# Fitting a nanobody to spermine N(1)-acetyltransferase 1

An oily surface with charges around its edge asks two things of a binder: nonpolar side chains shaped to cover it, and polar ones that can live beside the charges. The site here, on spermine N(1)-acetyltransferase 1 from Sauria, mixes leucine and phenylalanine with arginine, lysine and glutamate.

The target sequence is: MSSNSLNRFRVRPAEPRDCTEILRLIKELAAFENMPNAVKVTETDLLRDGFGSRPFFQCLIAEANKDDAMQETDIVGFAMYYYTYDPWIGKLLYLEDFYVMDEYRGWGIGTELLKRLSQQSKPTAAACISLLLFGTSHL

The starting nanobody, 113 residues long, is: EVQLVESGGGVVQPGGSLRLSCVASRIDYDLALVAWYRQTPGNQRDWLATIILDTPVRYADSVKGRFTVSRDNAKNTVYLQMNSLRPEDTALYYCRDMVGLYWGQGTLVTVSS

Folding the sequences together gives this model.
């Protein structure tokens, strides 16, 4: 018997209104990796590049409930990704950045984000998720 | 609190093989997104491979074809199988949980005659 009584968070596609919080989380990840000055992207860039007519990336966010009345949620994690095309394999999902705030780890948020991305990629041959981890590309 | 523990390091001759293991200190902690790294003295940690759930593993060019990452979900364990080892593979090997950003303490691999 699985327990579904612990719905303390949900995962959804990001919307333009989330750009402020997404940028905050990007900066938190960079600071955790000792690269606080590495983030060049602005909120305006995120709006233009992720939510315009031809988005360059997509993003899932995680919301944690502060109050069971569901009036307040915190944006506590994100997964930024994009699709590319491999002429032998087909559509590939590339996970660019992935982060969950420390205080919300152990809640299963990260696992749910990854499961949603895996489900999105399965209708094609592109079950290949590639991760370009923050910090490793700045050497 | 979650800790990662690598094991399986040791001394091996060139051309040999080792299998490293990565486990979480909490049985109920999912290792859904794990990366392997290695580090030589005086250098930054080098990324080697990443496994995400049951998706195909991505490898760094330097180890592609020689190293294989796998997962045993029943044991909540991630493995790094290292074959055709070379002296330049000598390093401290780490697993990292990329969901919680936890590092392990590392396990030493020495490839020498």
């Amino acid at each position: 018997m699985s327990s579904n009584s612990l719905n303390r968070f949900r995962v959804r596609p990001a919307e333009p209104r989330d750009c402020t919080e997404i940028l905050r989380l990007i900066k938190e990840l960079a600071a955790f990796e000792n690269m606080p000055n590495a983030v060049k992207v602005t909120e305006t860039d995120l709006l233009r590049d992720g939510f315009g007519s031809r988005p360059f990336f997509q993003c899932l966010i995680a919301e944690a409930n502060k109050d069971d009345a569901m009036q307040e949620t915190d944006i506590v994690g994100f997964a930024m990704y994009y699709y590319t095309y491999d002429p032998w394999i087909g559509k590939l999902l590339y996970l660019e950045d992935f982060y969950v705030m420390d205080e919300y780890r152990g809640w299963g948020i990260g696992t749910e984000l990854l499961k949603r991305l895996s489900q999105q990629s399965k209708p094609t041959a592109a079950a290949c998720i590639s991760l370009l981890l923050f910090g490793t590309s700045h050497l | 609190e979650v800790q990662l523990v690598e094991s399986g390091g040791g001394v091996v001759q060139p051309g040999g093989s080792l299998r490293l293991s990565c486990v979480a200190s909490r049985i109920d902690y999912d290792l859904a997104l794990v990366a392997w790294y290695r580090q030589t003295p005086g250098n930054q940690r080098d990324w080697l491979a990443t496994i995400i759930l049951d998706t195909p593993v991505r490898y760094a060019d330097s180890v592609k074809g020689r190293f294989t990452v796998s997962r045993d979900n029943a044991k909540n364990t991630v493995y790094l199988q290292m074959n055709s080892l070379r002296p330049e593979d000598t390093a401290l090997y780490y697993c990292r949980d990329m969901v919680g950003l936890y590092w392990g303490q590392g396990t030493l691999v020495t490839v020498s005659s």

Residues are numbered sequentially along each chain, not by an antibody scheme. All structures and binding effects here are computed, and none is measured. Each mutant is built on the best design so far, the baseline, and compared with it.

## 1. Y29E, P56A and V99T

The binder's Tyr29 in CDR1 grazes target Gly106, its Pro56 in CDR2 rests on target Cys128, and its Val99 in CDR3 lies against target Phe98. How do Y29E, P56A and V99T together change predicted binding?

They leave it about as it is, so the baseline stays. Glu29 forms a salt bridge with target Arg105, and Thr99 makes a backbone hydrogen bond with target Val100. But Ala56 has no steady contact, and binder Arg58 loses its hydrogen bond to target Ser130. Gains and losses may cancel.

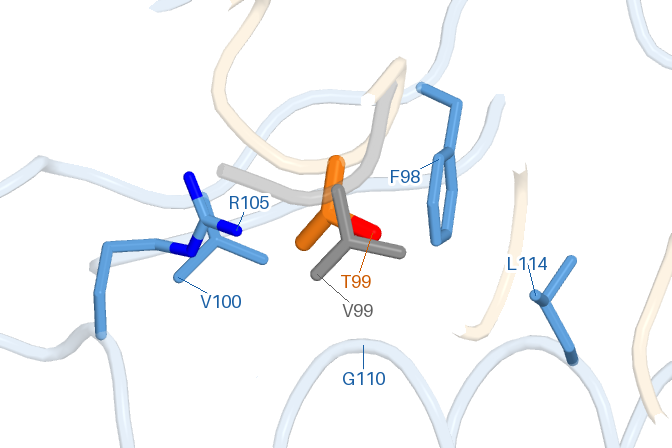
V99T near target Phe98, Val100 and Arg105, with the old side chain gray, the new one orange and the target blue. Only one of the repeated predictions is pictured each time, with dashes for its possible hydrogen bonds; the text follows the consensus of the predictions, so the two can differ.

## 2. Y29E

Y29E alone puts an acid in place of the tyrosine that brushes target Gly106. Is this predicted to be an improvement?

No, it is roughly equal, and is not kept. Glu29 only skims target Arg105 and Gly106, with no salt bridge this time. Placing opposite charges near each other evidently does not guarantee that they pair.

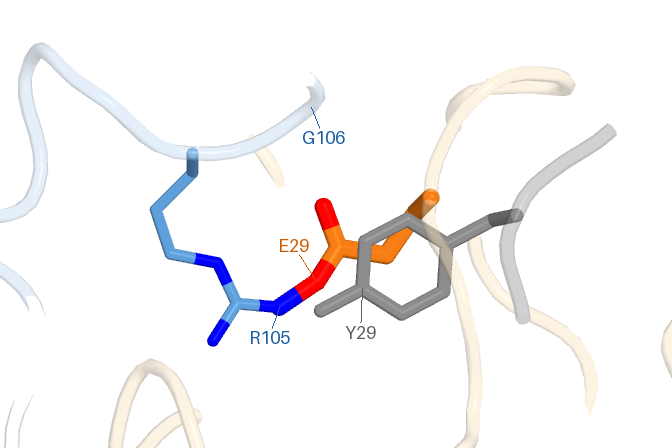
Y29E beside target Arg105 and Gly106.

## 3. D30F, I52P and L53I

Binder Asp30 lightly touches target Thr111. In CDR2, Ile52 contacts target Leu114 and Ile129, while Leu53 contacts target Leu114 and Lys115. Are D30F, I52P and L53I a gain or a loss?

Seemingly a loss for predicted binding. The mutant cannot be placed reliably on the target, so there are no contacts to read. Proline might distort CDR2, but no single replacement can be blamed.

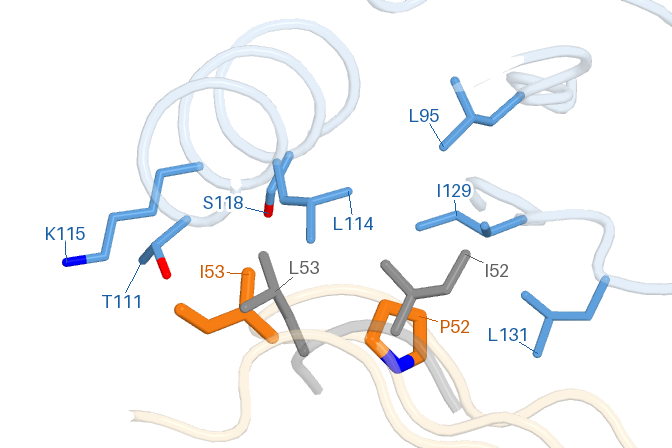
L53I and I52P near target Leu114, Lys115 and Ile129.

## 4. Y29E, T55H and G100Y

Y29E now comes with T55H and G100Y. Binder Tyr29 sits by target Gly106, Thr55 leans on target Ile129, and the backbone of Gly100 hydrogen-bonds to target Arg105. How does this mutant compare?

It is predicted to bind more tightly and becomes the baseline. The pose shifts: Glu29 pairs with target Arg105, His55 hydrogen-bonds to target Ser118, and Tyr100 lies against target Val100 and Arg105. Aromatic rings often sit well against arginine, and histidine reaches farther than threonine. Since Y29E alone changes little, the other replacements probably matter, but their shares are unknown.

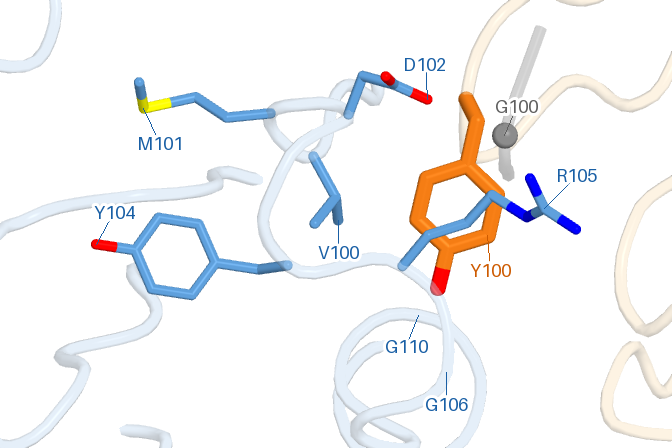
G100Y near target Val100, Asp102 and Arg105.

## 5. L101Y

The binder's Leu101, in CDR3, nestles against target Leu29, Phe32 and Tyr99. What does L101Y do to modelled binding?

Very little, and leucine stays. Tyrosine keeps those neighbours, adds target Phe98 and Phe134, and hydrogen-bonds to the backbone of that Phe98. The extra contacts do not explain why nothing is gained.

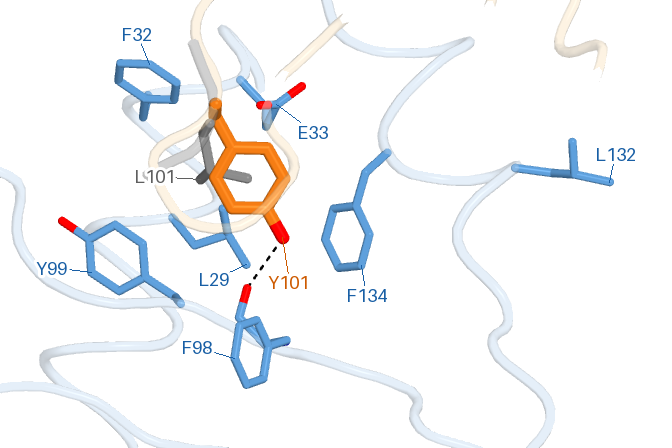
L101Y among target Leu29, Phe32, Phe98, Tyr99 and Phe134.

## 6. L53F

Binder Leu53 lies on the target helix carrying Leu114 and Lys115. Is L53F expected to improve on the baseline?

No, it is a step backward. The ring extends to target Thr111 and Ser118, but binder Leu33 loses target Phe98 and binder Val99 loses its packing against target Val100. The added bulk may lever other loops out of place.

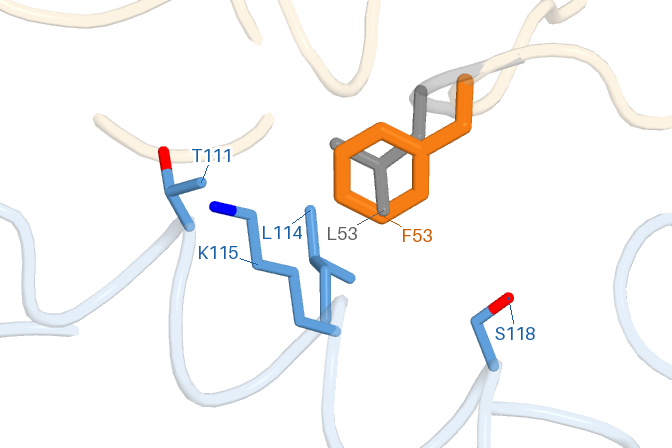
L53F beside target Thr111, Leu114, Lys115 and Ser118.

## 7. P56I

In the current baseline, binder Pro56 has no lasting contact with the target. Would P56I be a gain or a loss?

The prediction is a wash, so proline remains. Isoleucine only brushes target Ser118 and Ile129, while the pose shifts and binder His55 loses its hydrogen bond to that serine. This position seems too peripheral to reward an oilier side chain.

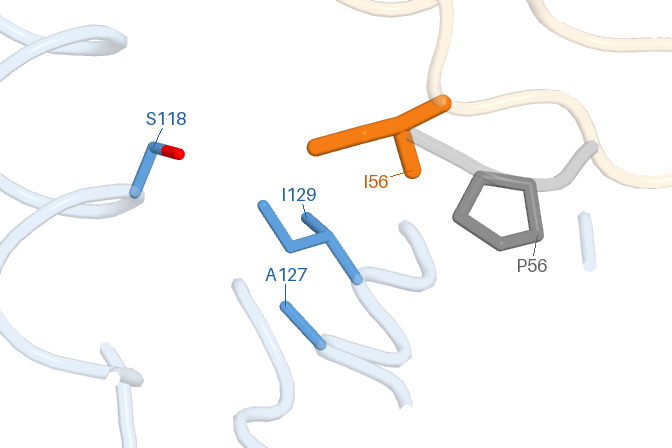
P56I near target Ser118, Ala127 and Ile129.

## 8. A32P

The binder's Ala32, in CDR1, touches target Thr111. How does the A32P mutant bind by comparison?

More tightly, the prediction says, and it becomes the baseline. Proline keeps target Thr111 and also reaches Leu114 on the same helix. Its ring adds a little nonpolar surface and may steady the loop.

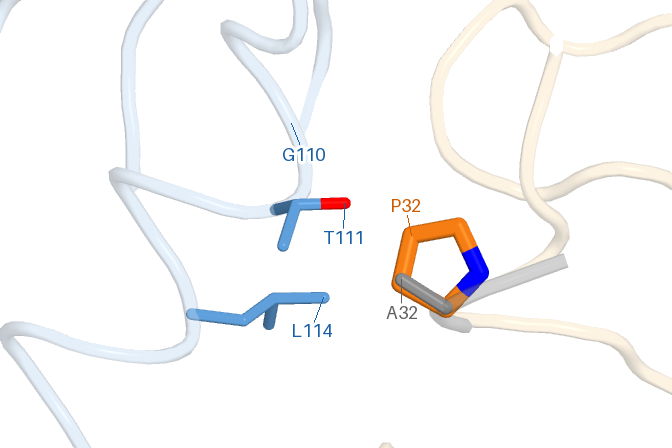
A32P beside target Gly110, Thr111 and Leu114.

## 9. D30E, P32A and H55S

Binder Asp30 hydrogen-bonds to target Thr111, and Pro32 contacts target Thr111 and Leu114. Binder His55 bonds to target Ser118 and touches Ile129. How do D30E, P32A and H55S change computed binding?

They erode it, and are dropped. Glu30 preserves the hydrogen bond, but Ala32 lets go of target Leu114, and Ser55 makes no steady contact. A shorter reach along this helix is a plausible cause, though the replacements are not separated here.

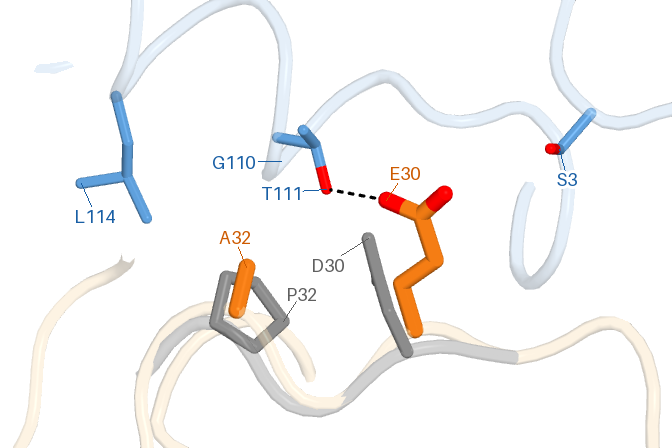
P32A and D30E near target Thr111 and Leu114.

## 10. L33F

Binder Leu33, in CDR1, faces the oily cluster of target Phe98, Leu114 and Leu131. Is L33F a predicted improvement?

Yes, and it is carried forward. Phenylalanine keeps those contacts and reaches Leu95 on a target strand, although binder Thr50 loses touch with target Leu131. The larger ring probably fills nonpolar space that leucine leaves open.

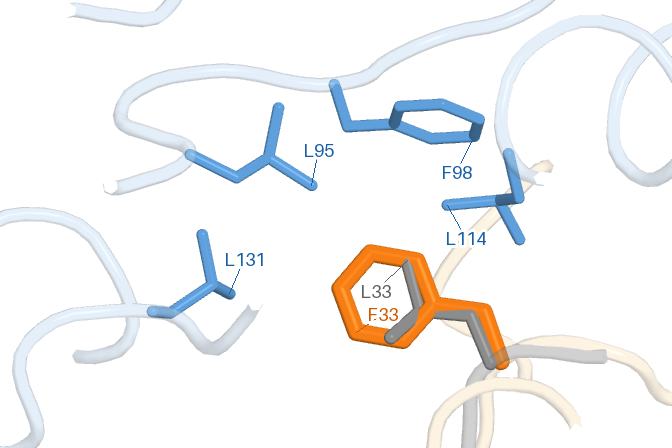
L33F among target Leu95, Phe98, Leu114 and Leu131.

## 11. Y100I

The binder's Tyr100 rests against target Val100 and Arg105. Does Y100I come out as a gain or a loss?

A loss in predicted binding, so tyrosine stays. Isoleucine still meets target Arg105 but no longer Val100. A short, branched side chain apparently cannot span the surface that the flat ring covers.

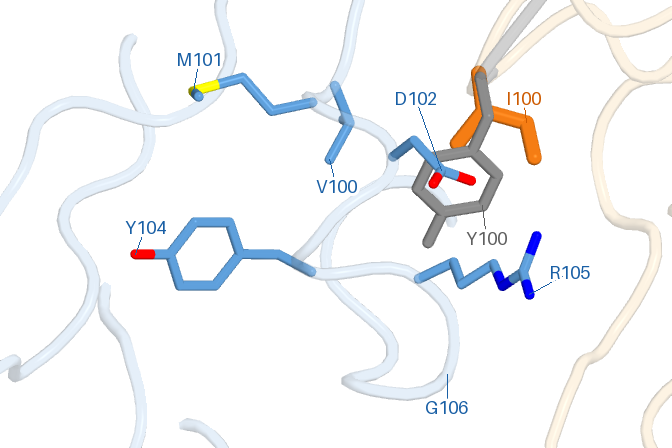
Y100I near target Val100 and Arg105.

## 12. Y100F, L101P and Y102N

Along CDR3, binder Tyr100 contacts target Val100 and Arg105, Leu101 contacts target Leu29, Phe32 and Tyr99, and Tyr102 contacts target Asp102 and Arg105. How does a mutant with Y100F, L101P and Y102N compare?

It is predicted to bind far more weakly. Phe100 touches more of the target loop, but Pro101 retains only target Phe32, and Asn102 trades its old partners for that same ring. Lost packing and an altered backbone are likely suspects, and the result cannot judge Y100F by itself.

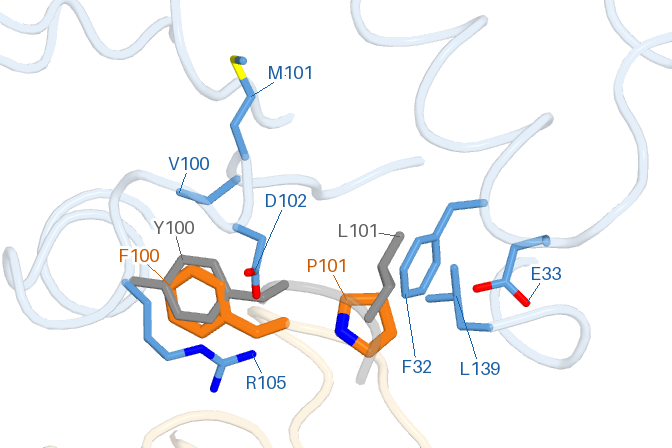
Y100F and L101P near target Phe32, Val100 and Arg105.

## 13. P32A

Binder Pro32 sits against target Thr111 and Leu114. What does P32A alone do to predicted binding, now that the binder has Phe33?

It leaves it much the same, and the baseline keeps proline. Alanine only grazes those residues, and binder Asp28 takes over the salt bridge to target Arg105 from Glu29. That rearrangement may compensate, or Phe33 may make proline less useful. The earlier benefit seems to depend on context.

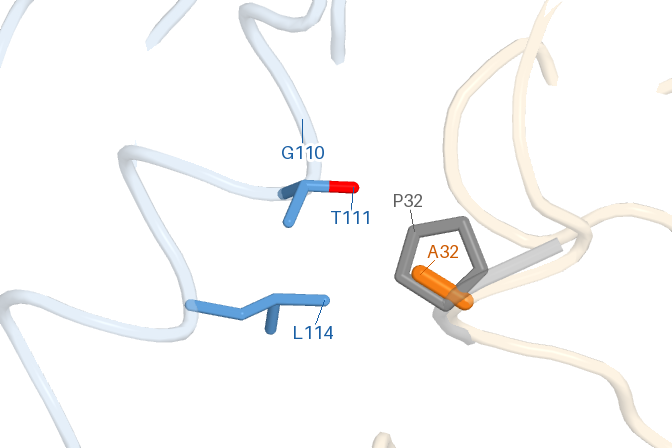
P32A beside target Gly110, Thr111 and Leu114.

## 14. I52Y

Binder Ile52 lies between target Leu114 and Ile129. Does the prediction rate I52Y an improvement?

No, a large step backward. Tyrosine adds target Ala127 and a hydrogen bond to the backbone of target Leu114, but the pose shifts and binder Glu29 loses its salt bridge to target Arg105. The ring is probably too large to fit without moving the nanobody.

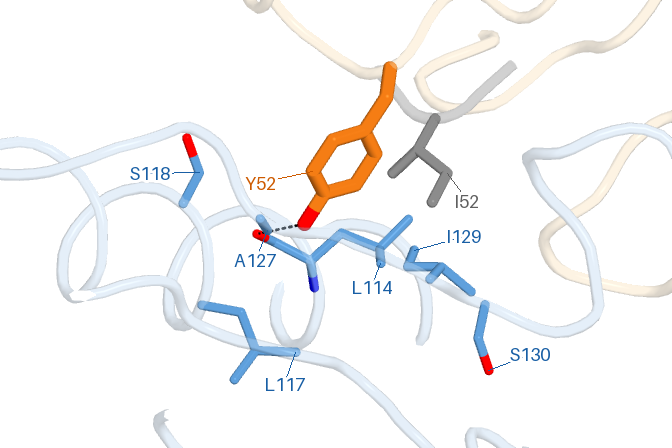
I52Y near target Leu114, Ala127 and Ile129.

## 15. L101F

Binder Leu101 still meets target Leu29, Phe32 and Tyr99. Is L101F a gain or a loss?

It looks like a loss for modelled binding, so leucine remains. Phenylalanine picks up target Phe98 but gives up Phe32. Tyrosine, on an earlier baseline, keeps that contact and adds a hydrogen bond, which may be why it breaks even and phenylalanine does not.

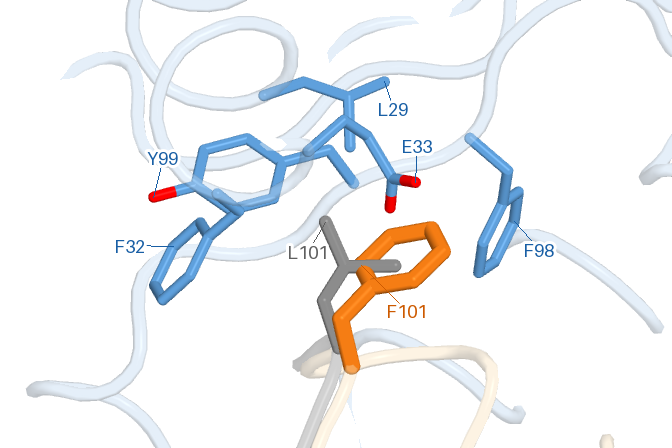
L101F among target Leu29, Phe32, Phe98 and Tyr99.

## 16. R96Y, M98Y and V99H

Binder Arg96 forms a salt bridge with target Glu33, and Met98 just reaches target Phe98. Binder Val99 contacts target Phe98, Val100 and Gly110, with a backbone hydrogen bond to that valine. How does binding compare after R96Y, M98Y and V99H?

It is predicted to be far weaker, and no trustworthy pose emerges. Removing a charge pair while crowding CDR3 with rings could explain this, but the individual effects are unknown.

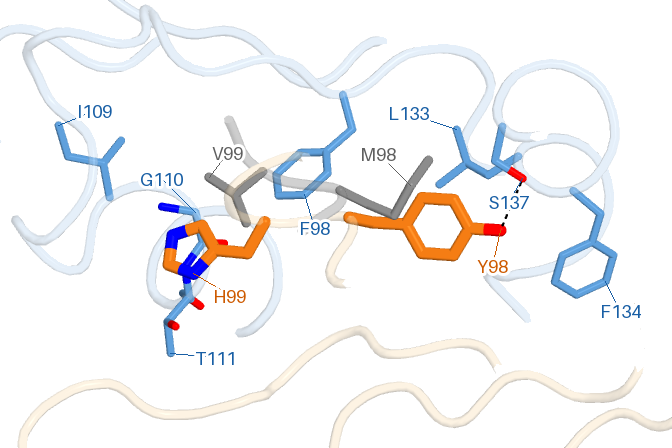
V99H and M98Y near target Phe98, Gly110 and Leu133.

## 17. L53I

Binder Leu53 contacts target Leu114 and Lys115. How does L53I, a swap for its isomer, change expected binding?

It weakens it, and is set aside. Isoleucine holds target Leu114 but loses Lys115, and binder His55 loses its hydrogen bond to target Ser118. With phenylalanine also faring worse, leucine's particular shape seems to suit this helix.

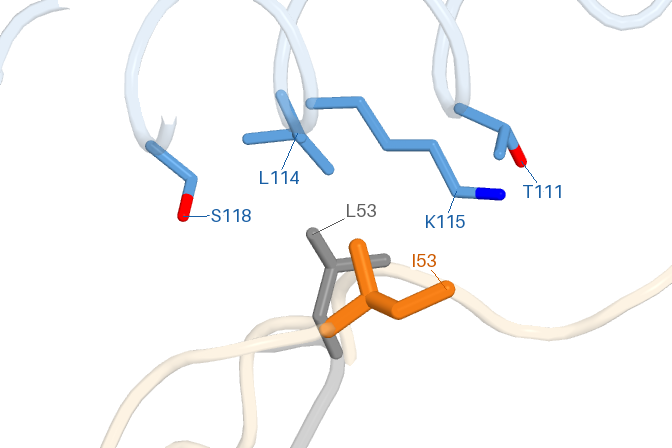
L53I beside target Leu114, Lys115 and Ser118.

## 18. Y100R

Binder Tyr100 covers target Val100 and Arg105. Is Y100R predicted to beat the baseline?

No, it falls far behind. Arginine touches target Arg105 and bonds to it through the backbone, but loses target Val100. The pose shifts and binder Glu29 loses its salt bridge. Like isoleucine, arginine fails to replace the ring's coverage, and charge repulsion probably adds to the cost.

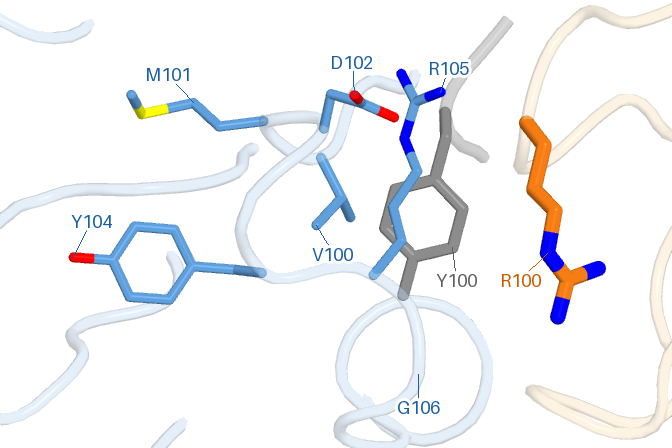
Y100R near target Val100, Asp102 and Arg105.

## What this target wants

The best design is mutant 10, carrying Y29E, A32P, L33F, T55H and G100Y. It is predicted to bind far better than the start, with moderate confidence in the modelled interface.

Its sequence is: EVQLVESGGGVVQPGGSLRLSCVASRIDEDLPFVAWYRQTPGNQRDWLATIILDHPVRYADSVKGRFTVSRDNAKNTVYLQMNSLRPEDTALYYCRDMVYLYWGQGTLVTVSS

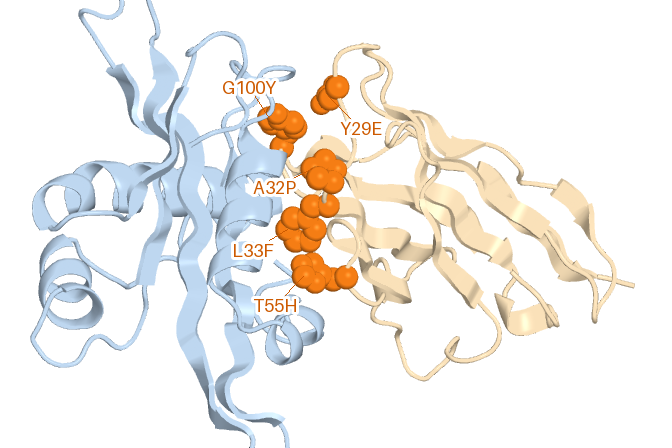
The final complex, with the target pale blue, the binder pale orange and the side chains that differ from the start as orange spheres.

The predictions favor nonpolar side chains of the appropriate shape. Binder position 33 prefers phenylalanine to leucine against target Leu95, Phe98, Leu114 and Leu131. Binder Ile52 and Leu53 suit the helix around target Leu114, with Pro32 a context-dependent help. In CDR3, the favored arrangement has Tyr100 across target Val100 and Arg105, and Leu101 against target Leu29, Phe32 and Tyr99.

The favored design also has binder Val99 bonded through its backbone to target Val100, and pairs binder Glu29 with target Arg105, Arg96 with target Glu33, and His55 with target Ser118. None of these is shown to help on its own.

The predictions argue against large rings at binder positions 52 and 53, isoleucine at 53 or 100, phenylalanine at 101, and especially a positive charge at 100. Extra contacts are a poor guide here when the binder gives up existing ones to make them.